Q: The target is a bacterial HicA family toxin from a type II toxin-antitoxin system, and the binder is an antibody Fv.

Target sequence: MPKAVEMWLWLEFLKAQGLVYIRTHASHDIYDRPDNSLLRNITVRPNKDDEVPMTHMKTSLQTLGLQMKDFTEWQKQRGKGNKKKKVVQPEKKATDSE

Starting design: VH: QVQLQESGPGLVAPSQSLSITCTVSGFSLTDYAMNWVRQPPGKGLEWLGMIKEGGRTSYNSALKSRLSISKDNSKSQVFLKMNSLHTDDTARYYCARQDDLTMAYWGQGTTLTVSS VL: DIVLTQSPASLSASVGETVTITCRASGNINKRLAWYQQKQGKSPQLLVYSASSLADGVPSRFSGSGSGTQYSLKINSLQPEDFGSYYCQHTLRGPATFGGGTKLEIK

Co-folded model of the target and the binder:
Amino acid sequence: MPKAVEMWLWLEFLKAQGLVYIRTHASHDIYDRPDNSLLRNITVRPNKDDEVPMTHMKTSLQTLGLQMKDFTEWQKQRGKGNKKKKVVQPEKKATDSE
Amino acid sequence: QVQLQESGPGLVAPSQSLSITCTVSGFSLTDYAMNWVRQPPGKGLEWLGMIKEGGRTSYNSALKSRLSISKDNSKSQVFLKMNSLHTDDTARYYCARQDDLTMAYWGQGTTLTVSS
Amino acid sequence: DIVLTQSPASLSASVGETVTITCRASGNINKRLAWYQQKQGKSPQLLVYSASSLADGVPSRFSGSGSGTQYSLKINSLQPEDFGSYYCQHTLRGPATFGGGTKLEIK
Repeated sequence: MPKAVEMWLWLEFLKAQGLVYIRTHASHDIYDRPDNSLLRNITVRPNKDDEVPMTHMKTSLQTLGLQMKDFTEWQKQRGKGNKKKKVVQPEKKATDSE
Repeated sequence: QVQLQESGPGLVAPSQSLSITCTVSGFSLTDYAMNWVRQPPGKGLEWLGMIKEGGRTSYNSALKSRLSISKDNSKSQVFLKMNSLHTDDTARYYCARQDDLTMAYWGQGTTLTVSS
Repeated sequence: DIVLTQSPASLSASVGETVTITCRASGNINKRLAWYQQKQGKSPQLLVYSASSLADGVPSRFSGSGSGTQYSLKINSLQPEDFGSYYCQHTLRGPATFGGGTKLEIK
């Protein structure tokens, strides 16, 4: 059964995208990248148990240059253990000169 | 109704500083990010930078060391300052209000000529 | 920084023709692309946002398309008022750079 996305999980995703807290304004926490490169800030309600409206998620993903599939893929990877890292010498590739 | 009006010195000598003011009406600067864009005569548009609702700024990478954008919300004014002017800074300078991710409202622009 | 390359730099066309202007990005901008029209002596005006969405009041003869790194603005049935310059801009992140522009002259 698909579950509604709660604010705490959404905020974990935003932090995984490298966003940091900037300030609180009018009952919303404001997030941006440290280099200030978002074209608009992303707002988050402070109550961690609130559900995130789908339109708010889509608008924020648009600002991040992402799509909903990037969130759902991240969520799937979050629920998995790390694969064992196997060190294999990578085959050196010819450079792309065009 | 939304209005944006740029005003500046018109003519400035090389090595001096530029200060241009964008005066806005019909909306609050606490609600919208503002952008600065310039256009040299006969050339294309160049994004200079922006100031977000809360006052954080972002700049054109090539001009970052010479640019400063600030605002006064109570006066409905946004300021562009550029130091160490060159003759190739001669251009028409625009301010624009950002709606979502794009610039929907533009001022008429003001011309800066940098000449000795 | 994302670089946008517009082509052609200029073109001439007759009223009633259909033209296409292209914008290539140096990296995937995931449809974060806007188009602006600038008539001689006037400020730019927003035509298209999000690659394909028309801004309010823009005639339906304009259309935007594309994905990834390749984008186009198409003008069907050119009118005399379509003469001017056209600019793409990415809206992925700051710096939100412009393309070099395309000058459209009506024969």

How does this antibody sit on the toxin?

A: Every structure and outcome here is a computed prediction, with nothing measured. Numbering runs sequentially along each chain, without an antibody scheme.

The main site is the target loop around Asn36 and Leu39. Heavy-chain Lys52 and Arg56 form salt bridges with target Asp32, while heavy-chain Asp100 pairs with target Arg40. Heavy-chain Met50 and light-chain Ala96 rest against target Leu39. The light chain also reaches a helix end around target Gln62 and Gly65. Each design is compared with the baseline, the best one so far.

Q: What happens on changing heavy-chain lysine 52 to arginine and arginine 56 to lysine?

A: The pair is predicted to be severely damaging. Besides its salt bridge, heavy-chain Lys52 hydrogen-bonds to target Asn36, Leu38 and Asn41, while heavy-chain Arg56 also contacts target Ile22 and Asn36. The swapped design has no reliable pose. Charge is conserved, so side-chain shape probably matters, though neither replacement can be blamed alone.

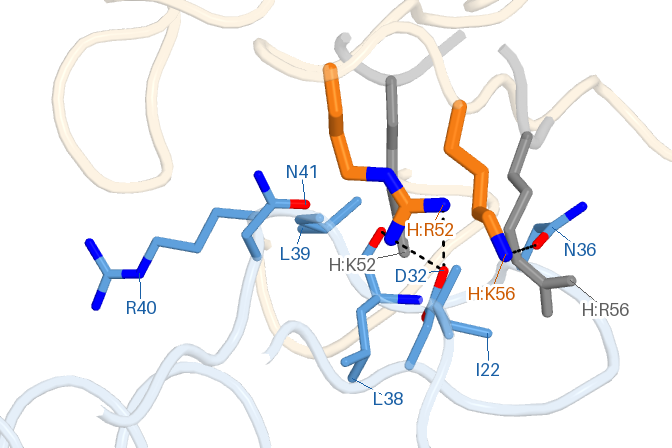
Heavy-chain lysine 52 to arginine and arginine 56 to lysine, with old side chains gray, new ones orange, and target residues including Ile22, Asp32 and Asn36 blue. Each close-up shows one of several predicted models, with close polar atoms joined by dashes; the discussion ignores those that don't recur across predictions.

Q: How about light-chain serine 50 to tyrosine with leucine 92 to arginine?

A: This also comes out as severely damaging. Light-chain Ser50 hydrogen-bonds to target Gln62, and light-chain Leu92 grazes target Leu39, Thr63 and Gly65. Added bulk or charge may fit poorly, but the new complex is too uncertain to show which.

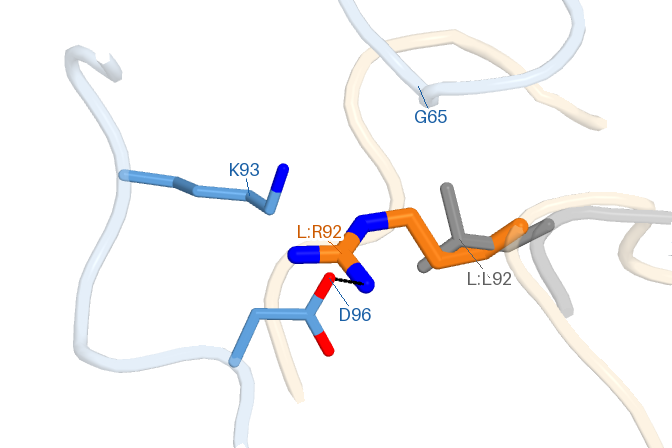
Light-chain leucine 92 to arginine, with target Gly65, Lys93 and Asp96.

Q: And light-chain leucine 92 to serine alone?

A: It is predicted to be damaging. Leucine makes only glancing contact, and the serine design cannot be placed with confidence, so the contacts offer little explanation.

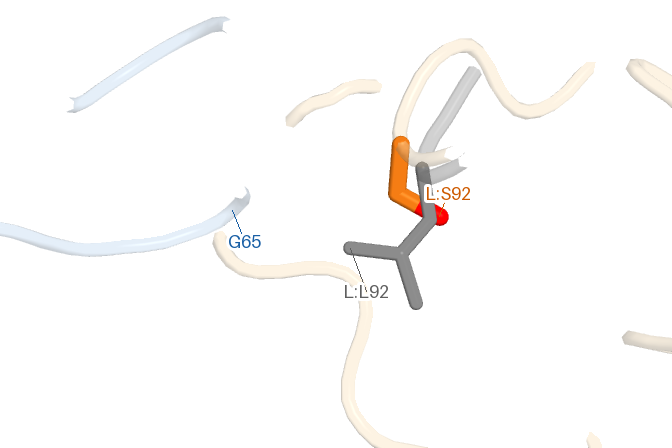
Light-chain leucine 92 to serine, with target Gly65.

Q: What does light-chain glycine 94 to glutamate do?

A: The predicted effect is severely damaging. This CDR-L3 glycine shares a backbone-to-backbone hydrogen bond with target Ser37. No dependable pose emerges with glutamate, but a charged group may be unwelcome near target Leu38 and Leu39.

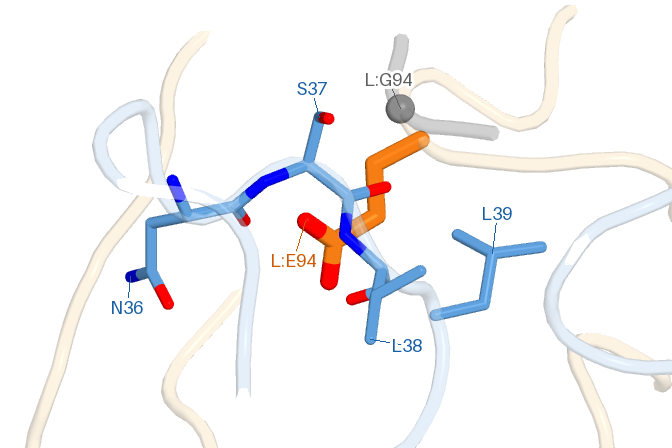
Light-chain glycine 94 to glutamate, laid onto the earlier design's pose beside target Ser37, Leu38 and Leu39.

Q: How does heavy-chain leucine 101 to isoleucine fare?

A: The replacement is predicted to be damaging. Leucine in CDR-H3 lies against target Arg40 and Gln62, whereas the isoleucine design's placement is unresolved. The two residues are equal in size, which suggests that shape matters here.

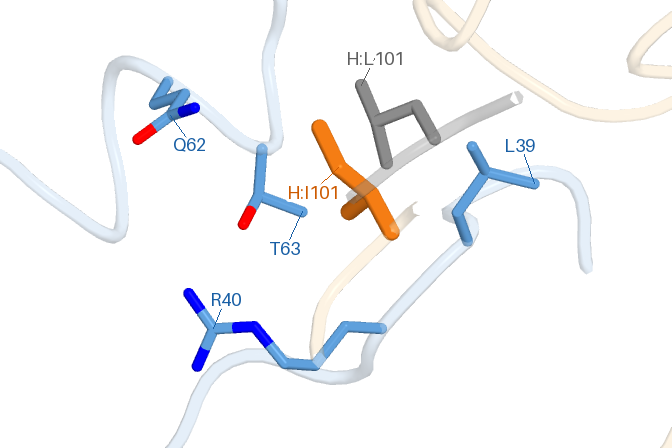
Heavy-chain leucine 101 to isoleucine, with target Leu39, Arg40, Gln62 and Thr63.

Q: What about light-chain arginine 32 to asparagine?

A: This is predicted to be advantageous, and it becomes the baseline. Arginine in CDR-L1 hydrogen-bonds to the backbone of target Leu61, Gln62 and Leu66, while asparagine only brushes target Gln62 and Gly65. Lost contacts do not explain a gain, though accommodating a long, charged side chain may cost more than those bonds return.

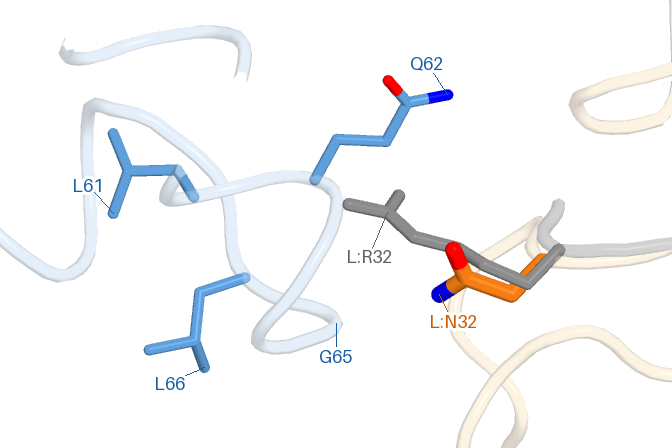
Light-chain arginine 32 to asparagine, with target Leu61, Gln62, Gly65 and Leu66.

Q: From there, what comes of light-chain arginine 93 to tyrosine?

A: It is predicted to be tolerated, with no real change, so the baseline stays. Either residue leans on target Ser37. Elsewhere, heavy-chain Lys52 trades a hydrogen bond with target Asn41 for one with the backbone of target Asn36.

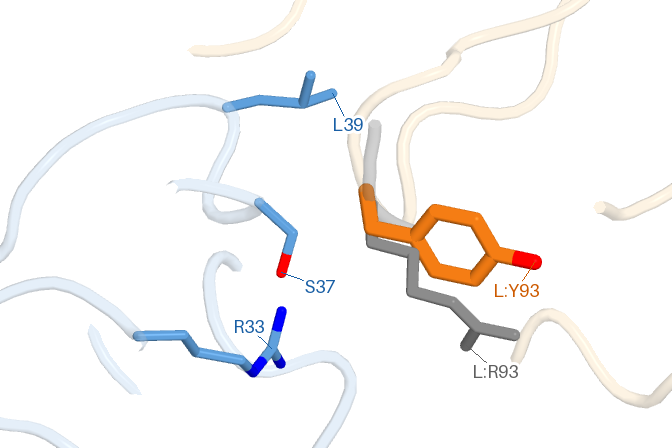
Light-chain arginine 93 to tyrosine, with target Arg33, Ser37 and Leu39.

Q: And heavy-chain aspartate 100 to glutamine?

A: The prediction is neutral: tolerated, but not adopted. The salt bridge with target Arg40 becomes a hydrogen bond, and heavy-chain Leu101 gains contact with target Leu39. An uncharged polar partner seems sufficient for that arginine.

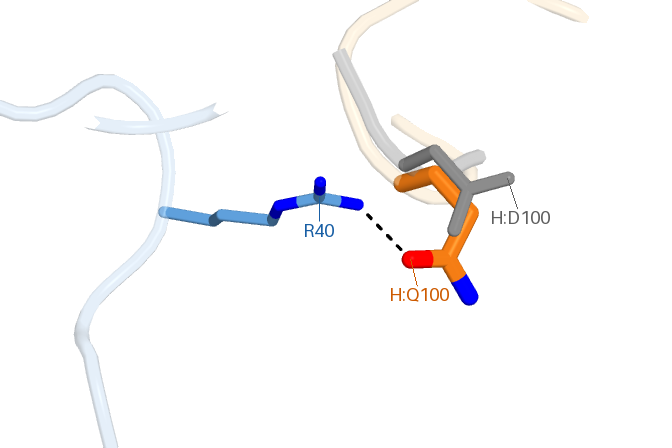
Heavy-chain aspartate 100 to glutamine, with target Arg40.

Q: What happens with heavy-chain leucine 101 to phenylalanine?

A: It is predicted to be damaging. The ring keeps leucine's contacts with target Arg40 and Gln62 and adds target Thr63, so touching more is not enough. Together with the isoleucine result, this suggests a site that suits leucine's particular shape.

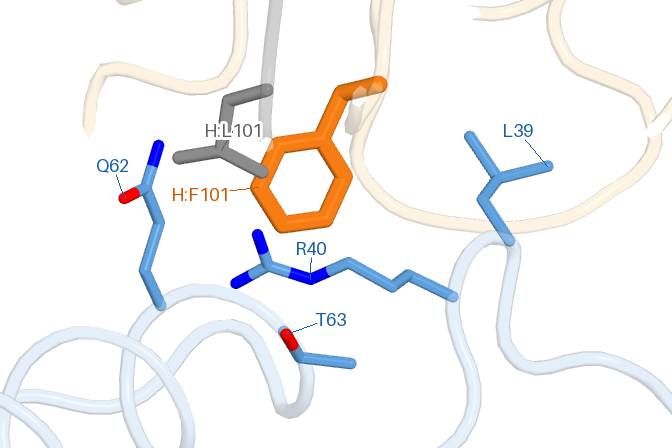
Heavy-chain leucine 101 to phenylalanine, with target Leu39, Arg40, Gln62 and Thr63.

Q: How about light-chain arginine 93 to phenylalanine?

A: This comes out as tolerated, about level with the baseline, and is not kept. Packing moves from target Ser37 to target Arg33, Leu38 and Leu64. Heavy-chain Lys52 gains contacts with target Asn36, and light-chain Asn32 bonds to the backbone of target Gln62, all without a net predicted benefit.

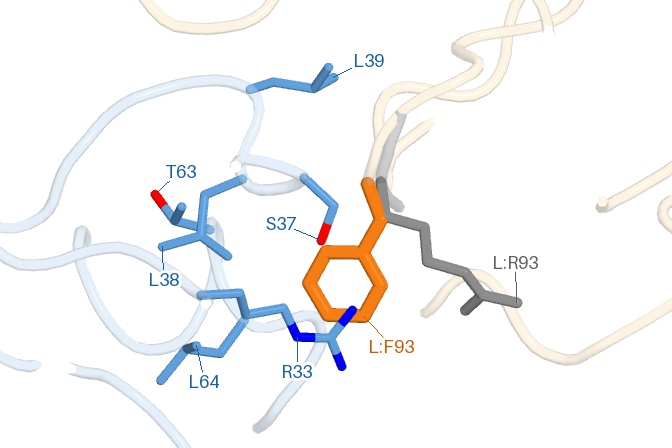
Light-chain arginine 93 to phenylalanine, with target Arg33, Ser37, Leu38 and Leu64.

Q: What does heavy-chain glutamine 98 to threonine do?

A: The predictions mark it as damaging. Glutamine hydrogen-bonds to the backbone of target Leu39, while threonine, probably too short, makes no consistent contact. Heavy-chain Lys52 again shifts a bond from target Asn41 to the Asn36 backbone.

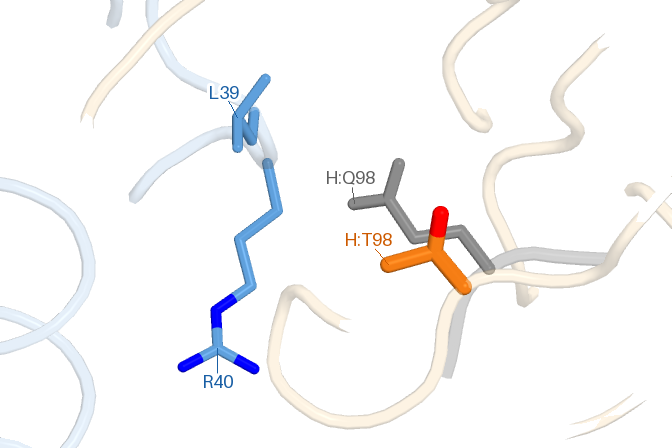
Heavy-chain glutamine 98 to threonine, with target Leu39 and Arg40.

Q: And light-chain asparagine 30 to arginine together with glycine 94 to leucine?

A: The combination is predicted to be advantageous, and both replacements enter the baseline. Light-chain Arg30 keeps the bond to the backbone of target Gly65 and adds a salt bridge with target Asp70. Light-chain Leu94 retains the backbone bond with target Ser37 and now nestles against that residue and target Leu38 and Leu39, a plausible setting for a hydrophobic side chain.

Target Leu39 also gains heavy-chain Leu101 and light-chain Thr91 as neighbours, while losing heavy-chain Met50. Heavy-chain Arg56 loses its salt bridge, and heavy-chain Lys52 exchanges target Asn41 for the Asn36 backbone. This design alone cannot divide the credit.

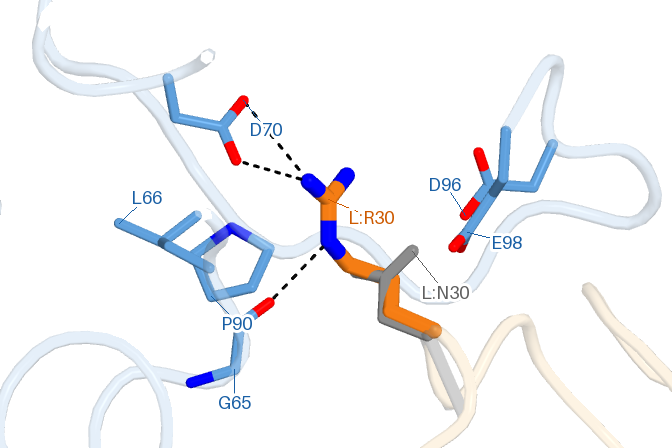
Light-chain asparagine 30 to arginine, with the old binder laid onto the new pose near target Gly65, Asp70 and Glu98.

Q: What follows from heavy-chain threonine 57 to valine?

A: Valine is predicted to be advantageous and is carried forward. Both residues bond to target Asn36 through their own backbone, so that contact needs no hydroxyl. Heavy-chain Arg56 gains a bond to the backbone of target Pro34, while heavy-chain Gln98 loses its bond to target Leu39. The benefit may be indirect, through how CDR-H2 settles.

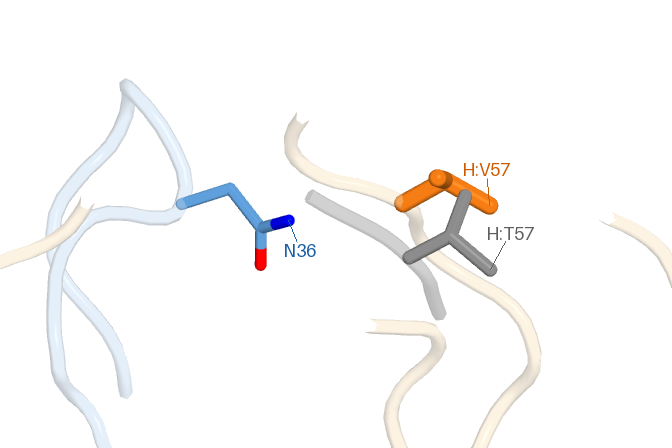
Heavy-chain threonine 57 to valine, with target Asn36.

Q: How does heavy-chain glycine 54 to alanine fare?

A: It is predicted to be damaging. Both residues only skim target Arg23, so contacts do not account for it. The loop may need a backbone conformation that glycine adopts more easily.

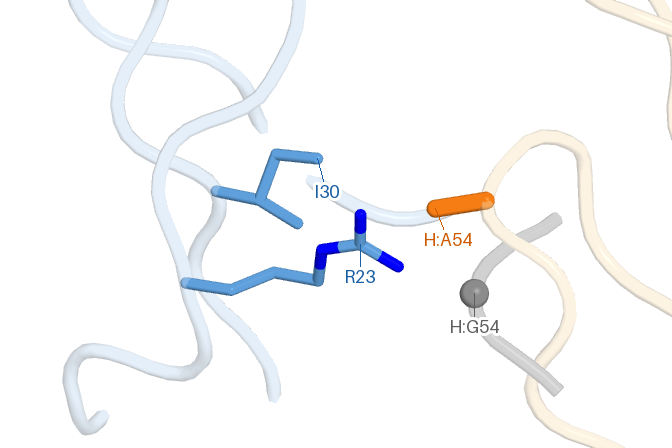
Heavy-chain glycine 54 to alanine, with target Arg23 and Ile30.

Q: What does light-chain arginine 93 to tyrosine do on this baseline?

A: Once more it is predicted to be tolerated, with no clear difference, and arginine stays. Contact with target Ser37 persists, although heavy-chain Leu101 loses touch with target Thr63.

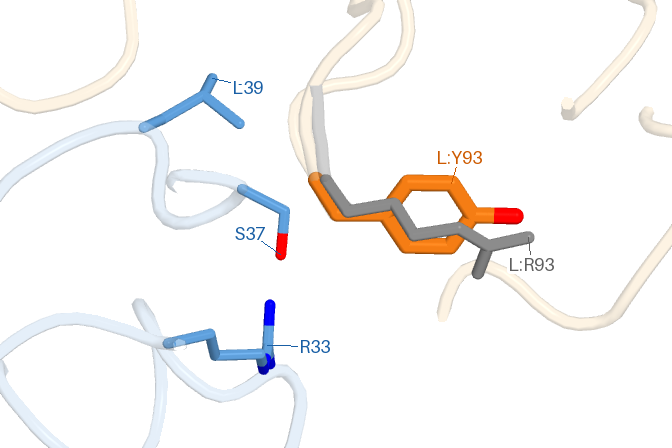
Light-chain arginine 93 to tyrosine, beside target Arg33, Ser37 and Leu39.

Q: And heavy-chain serine 58 to threonine combined with light-chain arginine 93 to tyrosine?

A: The pair comes out as tolerated, essentially matching the baseline, which stands. Threonine keeps a hydroxyl and preserves serine's hydrogen bonds to the backbone and side chain of target Asn36. Tyrosine still meets target Ser37, while heavy-chain Val57 loses its backbone bond to target Asn36.

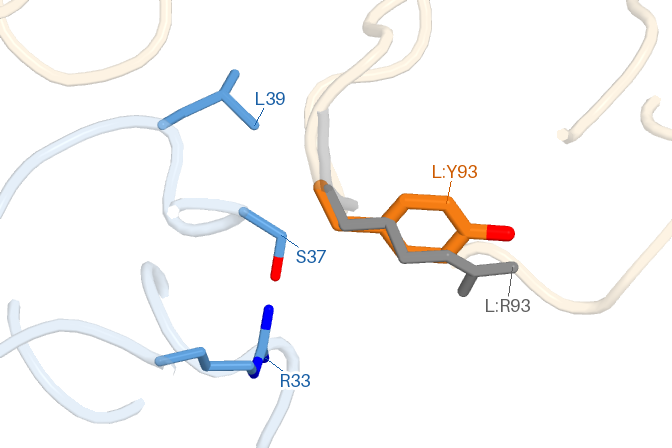
Light-chain arginine 93 to tyrosine in the paired design, with target Arg33, Ser37 and Leu39.

Q: What about light-chain leucine 94 to glycine?

A: This reversal is predicted to be severely damaging. The backbone bond with target Ser37 survives, but the packing against target Ser37, Leu38 and Leu39 disappears. Light-chain Thr91 and heavy-chain Lys52 and Arg56 also lose contacts, although heavy-chain Gln98 regains its bond to target Leu39. As a lone replacement, it shows how much this baseline depends on the leucine, probably for hydrophobic packing that neither glycine nor glutamate can match.

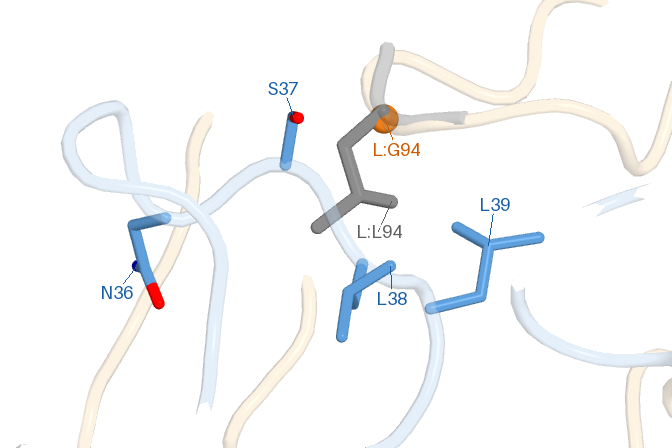
Light-chain leucine 94 to glycine, with target Asn36, Ser37, Leu38 and Leu39.

Q: Which design is best overall?

A: It combines light-chain arginine 32 to asparagine, asparagine 30 to arginine and glycine 94 to leucine with heavy-chain threonine 57 to valine. It is predicted to be far better than the start, with moderate confidence in the modelled interface.

Its sequence: VH: QVQLQESGPGLVAPSQSLSITCTVSGFSLTDYAMNWVRQPPGKGLEWLGMIKEGGRVSYNSALKSRLSISKDNSKSQVFLKMNSLHTDDTARYYCARQDDLTMAYWGQGTTLTVSS VL: DIVLTQSPASLSASVGETVTITCRASGNIRKNLAWYQQKQGKSPQLLVYSASSLADGVPSRFSGSGSGTQYSLKINSLQPEDFGSYYCQHTLRLPATFGGGTKLEIK

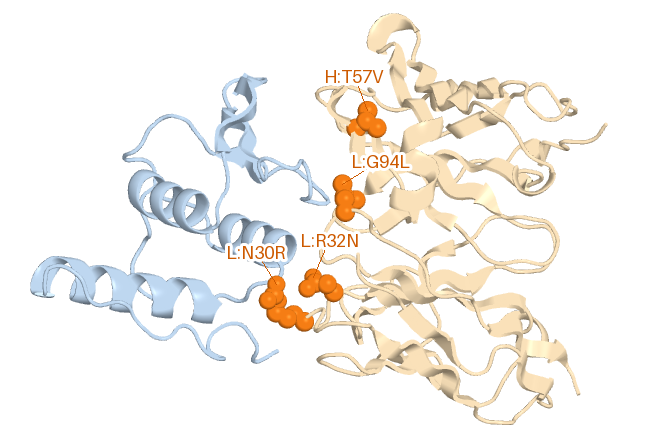
The whole final complex, with the target pale blue, the binder pale orange and side chains that differ from the start as orange spheres.

Q: What does this target want from a binder?

A: The predictions favor leucine at light-chain 94, covering target Ser37 through Leu39, and leucine at heavy-chain 101, spanning that loop and the helix at target Gln62. They favor keeping the hydrogen bonds around target Asn36, supplied by heavy-chain Lys52, the backbone of heavy-chain Val57 and a small hydroxyl residue at heavy-chain 58, with heavy-chain Arg56 alongside. The lysine also pairs with target Asp32, and either aspartate or glutamine at heavy-chain 100 serves target Arg40.

Near target Gly65, asparagine is preferred to arginine at light-chain 32. Light-chain Arg30 finds an acidic partner, target Glu98 in the best design and Asp70 earlier, but its separate value is unknown. Light-chain 93 accepts arginine, tyrosine or phenylalanine.

The predictions disfavor glycine or glutamate at light-chain 94, serine at light-chain 92, isoleucine or phenylalanine at heavy-chain 101, threonine at heavy-chain 98 and alanine at heavy-chain 54. They also weigh against swapping heavy-chain Lys52 and Arg56, or combining light-chain Tyr50 with Arg92.